Client: How does a small protein grip a greasy patch with charged groups around it? My target is an MmyB-like transcription regulator ligand binding domain-containing protein from Actinomycetes.

Target sequence: MFSCRRLVQQRPRGADKLAATASPSLAGLLADLSPLPAMLMNHRYDILVWNSEMARLLLDFDTLAPSQRNAMWLCLLHPEMRERYVDRERVVREGIAHLRTAWAAHPEDRALTDLIAECATSDEEFARLWAERDVKVNGRGRKVMRHPGVGVIAVRFETLTPLQDPDHLLVIYRAADDQSQSALDELCAR

Starting minibinder, 66 residues: MTLIEKQIEKVEELYKKTPSEELEAAIFILKVLKKKGSKESQTSFFEYQLKDGNKELIKILKELEQ

Predicted starting complex, target first:
Amino acid sequence: MFSCRRLVQQRPRGADKLAATASPSLAGLLADLSPLPAMLMNHRYDILVWNSEMARLLLDFDTLAPSQRNAMWLCLLHPEMRERYVDRERVVREGIAHLRTAWAAHPEDRALTDLIAECATSDEEFARLWAERDVKVNGRGRKVMRHPGVGVIAVRFETLTPLQDPDHLLVIYRAADDQSQSALDELCAR
Amino acid sequence: MTLIEKQIEKVEELYKKTPSEELEAAIFILKVLKKKGSKESQTSFFEYQLKDGNKELIKILKELEQ
């Protein structure tokens, strides 16, 4: 299959996994962004590389099969993550807008069309929102999560695009308020 | 003065003139990288651009690539 899959191979756990398959500069950047949760995704929202803070905030992605390491799939279908977002509809709308843009740019990407089909057949909200034709993509925003260990965390996110891989998304979170910063500090101290 | 310190100073000057969430976020991320990042990480951050990025911010970050 595709060059993307060949670049994303099985990796050692934790920081070693971060370094094993990513370029040295990317692996170093993600680690040095500590304490900010950060991850790299491809155009389909497949999660390719992450730092420990992102894994603590969301979940340990190493526990997932590779086909399940996808931000849209997790938001809609993963038993724990589907309940994570307080404003789930907005998160799904933003994701759909991105996926529509990705699909327009990659109309022959079967993994992308298979993902869309799986989400639409498995989640009625996704199917309904997909039909609404919203294509507005935002690289910056806010999410409110309900974390099982520390409660409500509001974060702001920034999305960066690598100049050499414009279909990739580097996402960086930071706390939206002092209470959420305290929650993140508690998670990262564990 | 290091490269990233010059970047922070210029972005802070732009923020004073035209405050925005984008500039606030950029300053925050740059300060994290200044505190903990290697010079390679600081340089490689330049190889990324913020989505919907402000043209002046992008110019500041690239100006120091030389």

Consultant: The site combines leucines from a helix and a sheet with acidic side chains and arginines, so a binder must cover nonpolar surface while accommodating charge. Every structure and binding effect I describe is computed rather than measured.

Client: The first round is Ala26Tyr + Gln49Gly. How does it fare?

Consultant: It ranks better than the start, and both mutations carry forward. Ala26, in the binder's second helix, has no steady contact, whereas tyrosine reaches target Leu160, plausibly burying more nonpolar surface. In the binder's strand, Gly49 gives up glutamine's packing against target Leu163 but keeps the backbone hydrogen bond to Thr161. Binder Ile58 now meets that leucine. Neither mutation can be credited alone.

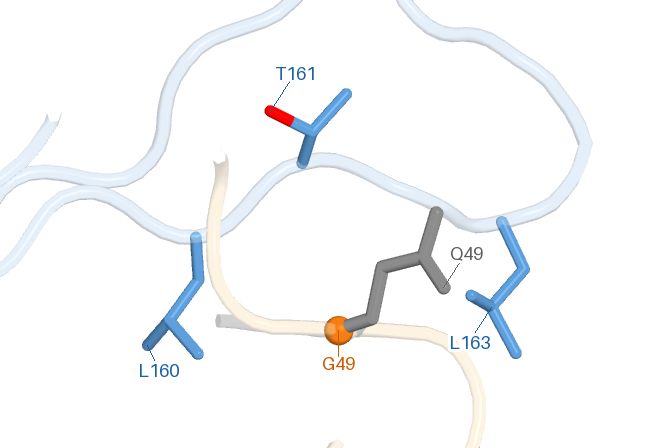
Gln49Gly beside target Leu160, Thr161 and Leu163, with the old side chain gray, the new one orange and target residues blue. These views use one predicted model apiece and draw its polar contacts as dashes; some don't hold up in repeat predictions, and the text doesn't count them.

Client: What about Ser41Glu, in the third helix?

Consultant: It is predicted to impair binding severely. The serine hydrogen-bonds to target Asp32 and the backbone of Gly28 while nestling against Leu29. With glutamate, the binder has no reliable placement. A longer, negative side chain probably crowds this spot and repels the aspartate.

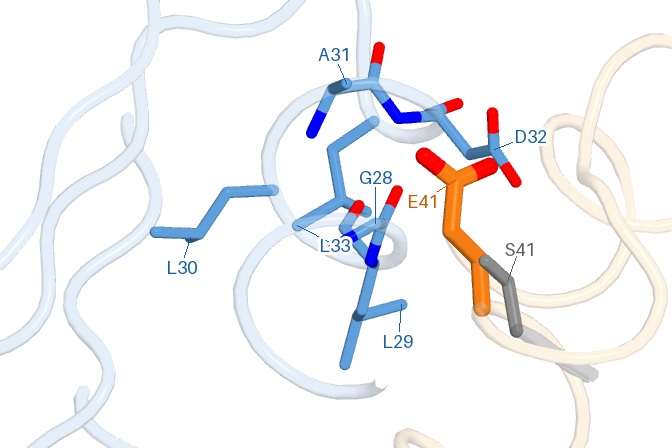
Ser41Glu overlaid on the earlier pose, near target Gly28, Leu29 and Asp32.

Client: And Glu65Met, in the fourth helix?

Consultant: That scores above the best design so far and is kept. Neither side chain touches the target steadily. Binder Lys51 gains packing against target Thr161, but the contacts offer no clear explanation.

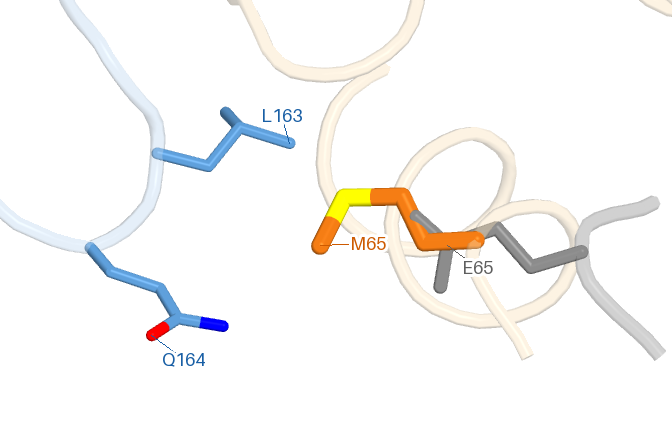
Glu65Met with target Leu163 and Gln164.

Client: What does Leu33Glu do in the binder's second helix?

Consultant: It is expected to reduce affinity sharply. Binder Leu33 rests against the target's Leu29, Asp32 and Leu33, and the variant cannot be placed with confidence. The likely cost is pressing a carboxylate against leucines, right beside another acid.

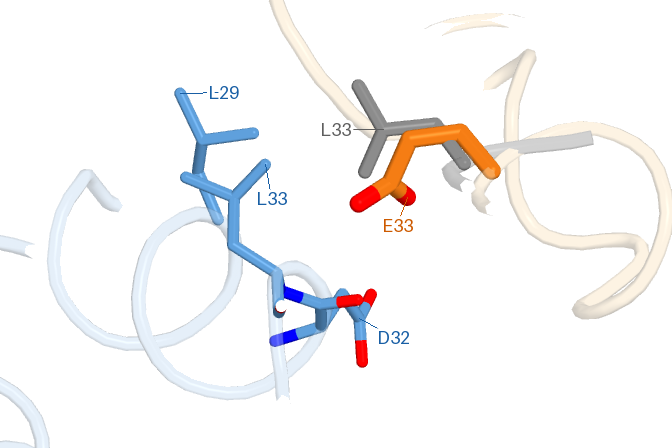
Leu33Glu superimposed on the earlier pose, with target Leu29, Asp32 and Leu33.

Client: How about Glu21Trp + Gly49Met?

Consultant: The pair underperforms badly in silico. Glu21, in the second helix, makes a salt bridge and a backbone hydrogen bond with target Arg140; tryptophan trades these for packing against Arg156. Met49 keeps the backbone bond to target Thr161 and adds contact with Leu163. The extra packing may not repay the lost charge pairing, though either mutation could be responsible.

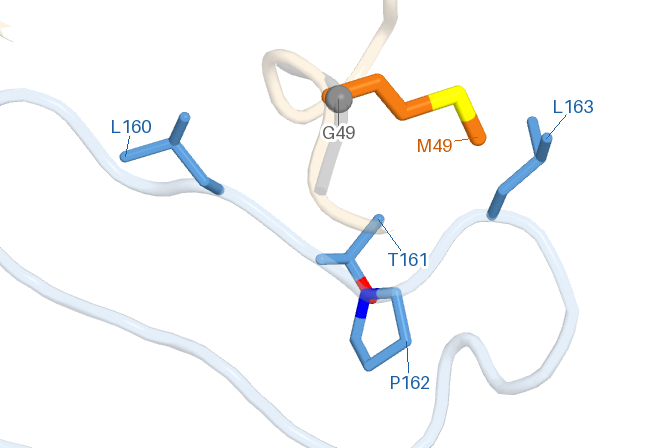
Gly49Met alongside target Leu160 through Leu163.

Client: What happens with Ser38Val + Thr43Leu?

Consultant: This round ranks far worse, with no dependable bound arrangement. Ser38, in a binder loop, hydrogen-bonds to target Asp32 through both backbone and side chain, and valine has no hydroxyl to offer. Thr43, in the third helix, lacks a steady contact, so I suspect the serine's loss, although it is not isolated.

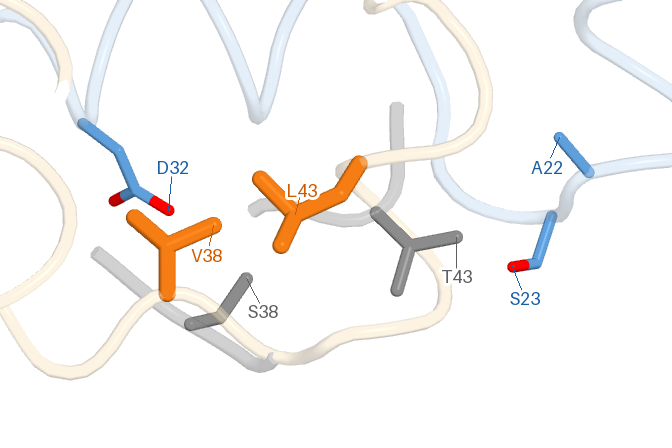
Ser38Val + Thr43Leu laid over the earlier pose, with target Ala22, Ser23 and Asp32.

Client: And Glu22Asp + Phe46Ile?

Consultant: Together they are predicted to improve binding greatly, and both join the best design so far. The contacts do not readily explain it. In the second helix, Glu22 lies against target Arg140, whereas Asp22 sits near Glu158, a like charge. In the third, Phe46 only grazes target Leu163, and isoleucine makes no steady contact. Binder Glu21 shifts from target Arg140 to Arg156, and binder Glu47 gains packing against target Pro162, while some other packing disappears. The interface may be settling differently.

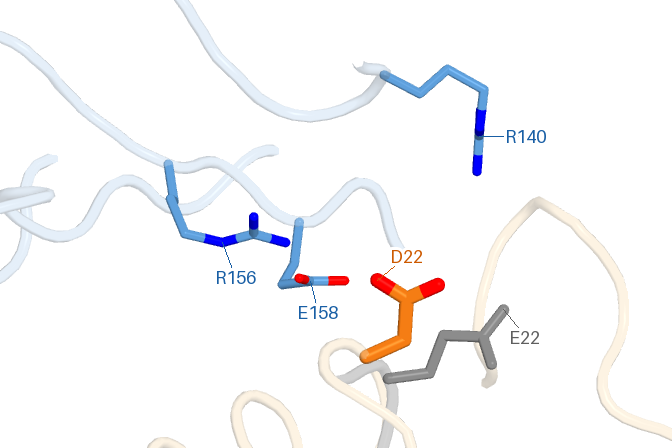
Glu22Asp among target Arg140, Arg156 and Glu158.

Client: Where does Phe45Ile + Lys51Glu land?

Consultant: It scores below the best design so far. Phe45, in the third helix, covers target Leu29, Leu160 and Leu170, which the smaller isoleucine scarcely reaches. In the loop after the binder's strand, Glu51 retains lysine's contacts with target Thr159 but loses the hydrogen bond to His98 and packing against Thr161 and Leu169. Both losses could contribute.

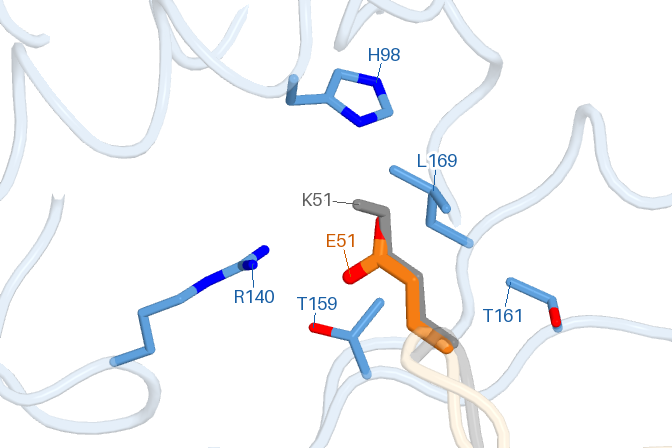
Lys51Glu with target His98, Thr159, Thr161 and Leu169.

Client: What of Tyr26Val + Tyr48Arg?

Consultant: That combination is expected to reduce affinity greatly, and no trustworthy pose emerges. Both tyrosines lean on target Leu160, and Tyr48, in the binder's strand, also covers target Thr161, Pro162 and Leu170. Valine presumably falls short, while arginine brings charge to a largely nonpolar surface.

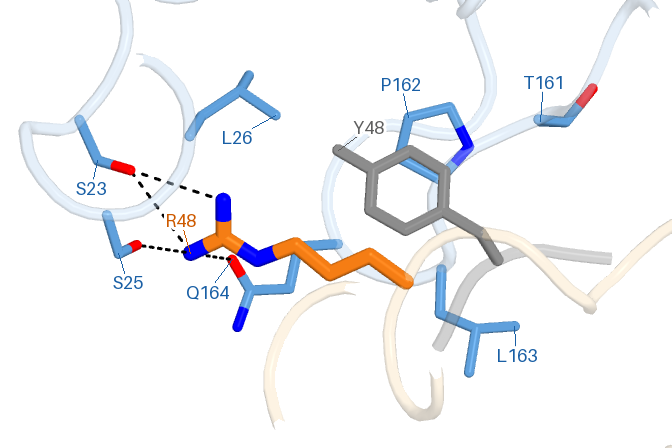
Tyr48Arg near target Leu26, Thr161, Pro162 and Leu163.

Client: How does Glu21Lys + Tyr48His compare?

Consultant: It ranks far worse, again without a convincing placement. Binder Glu21 pairs with target Arg156, which lysine would be expected to repel. Histidine keeps a ring at binder position 48, but a smaller, more polar one that may cover the target's leucines poorly. The two effects cannot be separated.

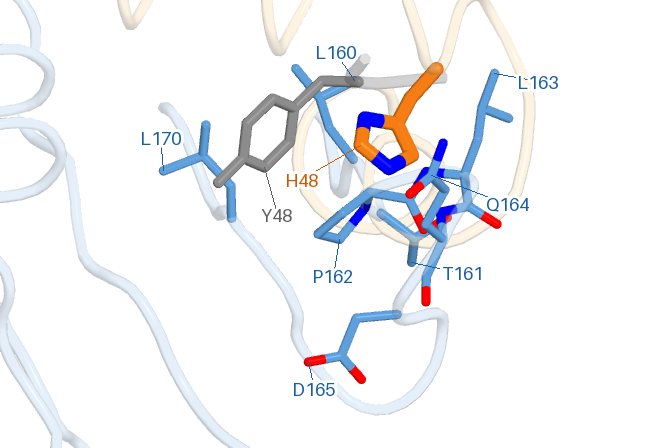
Tyr48His overlaid on the earlier pose, with target Leu160, Pro162 and Leu170.

Client: And Ala25Lys, in the second helix?

Consultant: It underperforms heavily in silico. Both residues touch target Glu158, but lysine forms no salt bridge with it. Meanwhile, binder Glu24 loses its salt bridge to target Arg174, and binder Glu21 its packing against target Arg156. I infer that there is too little room here for a long side chain, however attractive its charge.

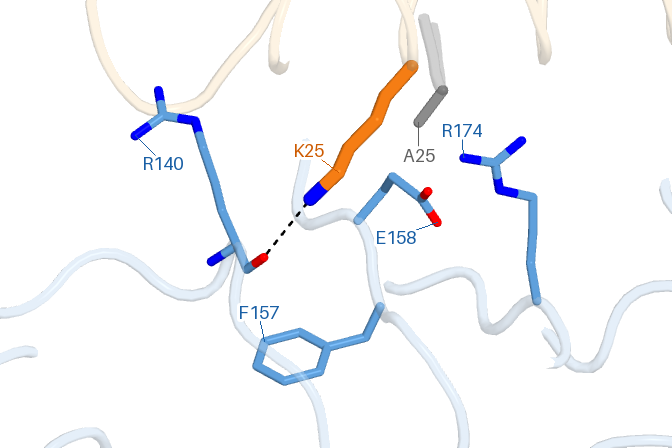
Ala25Lys beside target Arg140, Phe157, Glu158 and Arg174.

Client: What does Phe28Leu do, along the same helix?

Consultant: It is predicted to impair binding markedly. The phenyl ring lies against target Leu36 and Arg174; leucine merely brushes the arginine. The salt bridge from binder Glu24 goes too, as does binder Val32's contact with target Leu33. Being hydrophobic seems insufficient without the ring's reach and flat face.

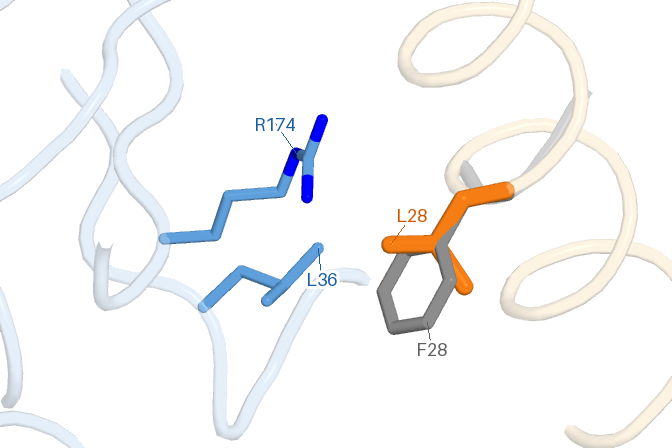
Phe28Leu with target Leu36 and Arg174.

Client: How about Glu21Asp + Gly49Leu?

Consultant: This round ranks worse. Asp21 preserves the salt bridge to target Arg156 but lacks glutamate's packing. Leu49 loses the backbone bond to target Thr161 and hardly meets Leu160. New contacts elsewhere, including a hydrogen bond from binder Tyr26 to target Arg140, apparently do not compensate.

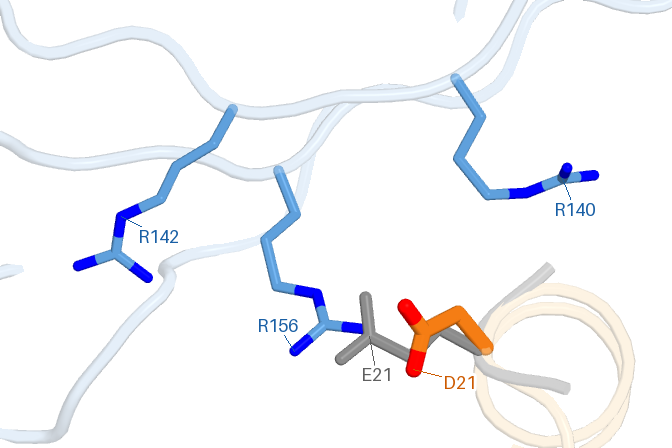
Glu21Asp near target Arg140, Arg142 and Arg156.

Client: And Glu40Arg, in the third helix?

Consultant: It scores far below the best design so far. Glutamate has no steady contact, while arginine reaches target Ser25. However, binder Val32 and Glu47 lose their packing against target Leu33 and Pro162, respectively. The binder may be nudged out of position, though the contacts hardly account for so large a drop.

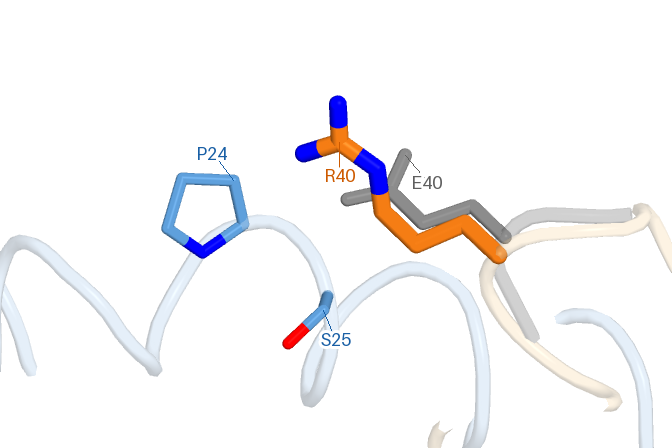
Glu40Arg beside target Pro24 and Ser25.

Client: What about Tyr48Lys?

Consultant: It is expected to reduce affinity steeply. Tyrosine spans target Leu160, Thr161, Pro162 and Leu170, and with lysine no credible complex is predicted. This round isolates the position, suggesting a need for a broad, uncharged ring, which also fits the arginine and histidine variants.

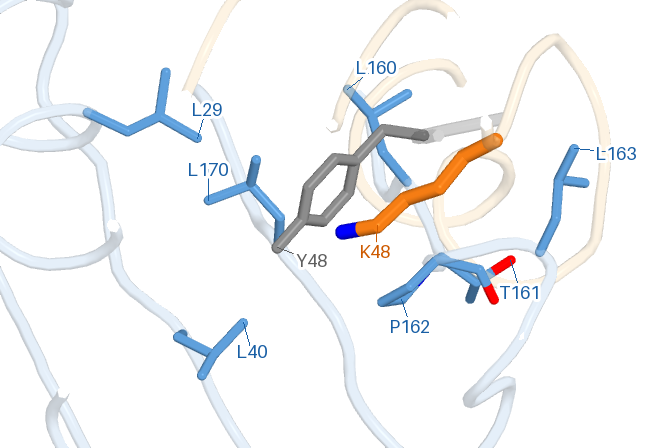
Tyr48Lys superimposed on the earlier pose, with target Leu160, Thr161, Pro162 and Leu170.

Client: Which design is best overall?

Consultant: The one carrying Glu22Asp + Ala26Tyr + Phe46Ile + Gln49Gly + Glu65Met. It ranks far better than the start, and its interface is predicted with confidence.

Its sequence: MTLIEKQIEKVEELYKKTPSEDLEAYIFILKVLKKKGSKESQTSFIEYGLKDGNKELIKILKELMQ

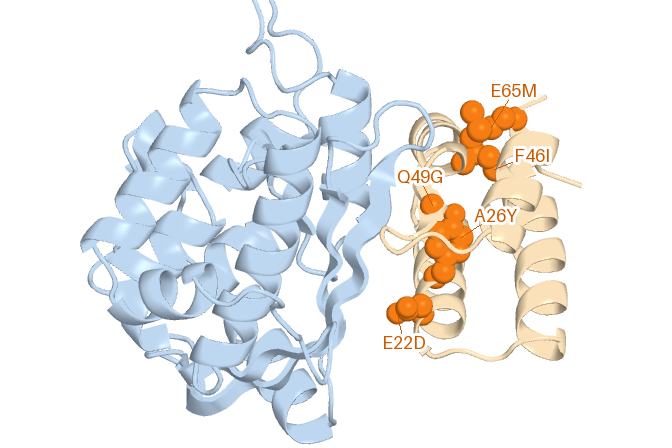
The whole final complex, with the target pale blue, the binder pale orange and side chains that differ from the start as orange spheres.

Client: So what does this target want from a binder?

Consultant: The predictions favor nonpolar cover for its leucines. The clearest cases are the binder's aromatic Phe28 and Tyr48 and aliphatic Leu33, with Tyr26 and Phe45 supported only by paired mutations. Small hydroxyl side chains at binder positions 41 and probably 38 suit target Asp32, and alanine is preferred to lysine at binder position 25.

Binder Glu47, Gly49 and Lys51 make backbone hydrogen bonds to target Leu163, Thr161 and Thr159, respectively. Designs with glycine at 49 and lysine at 51 come out ahead, though neither position changes alone. Acids at binder positions 21 and 24 pair with target Arg156 and Arg174.

The predictions argue against acids facing target Asp32, charges on the leucine patch, shrinking the rings that cover it, and arginine at binder position 40. A new contact is favored less than it might seem when it displaces existing packing or salt bridges.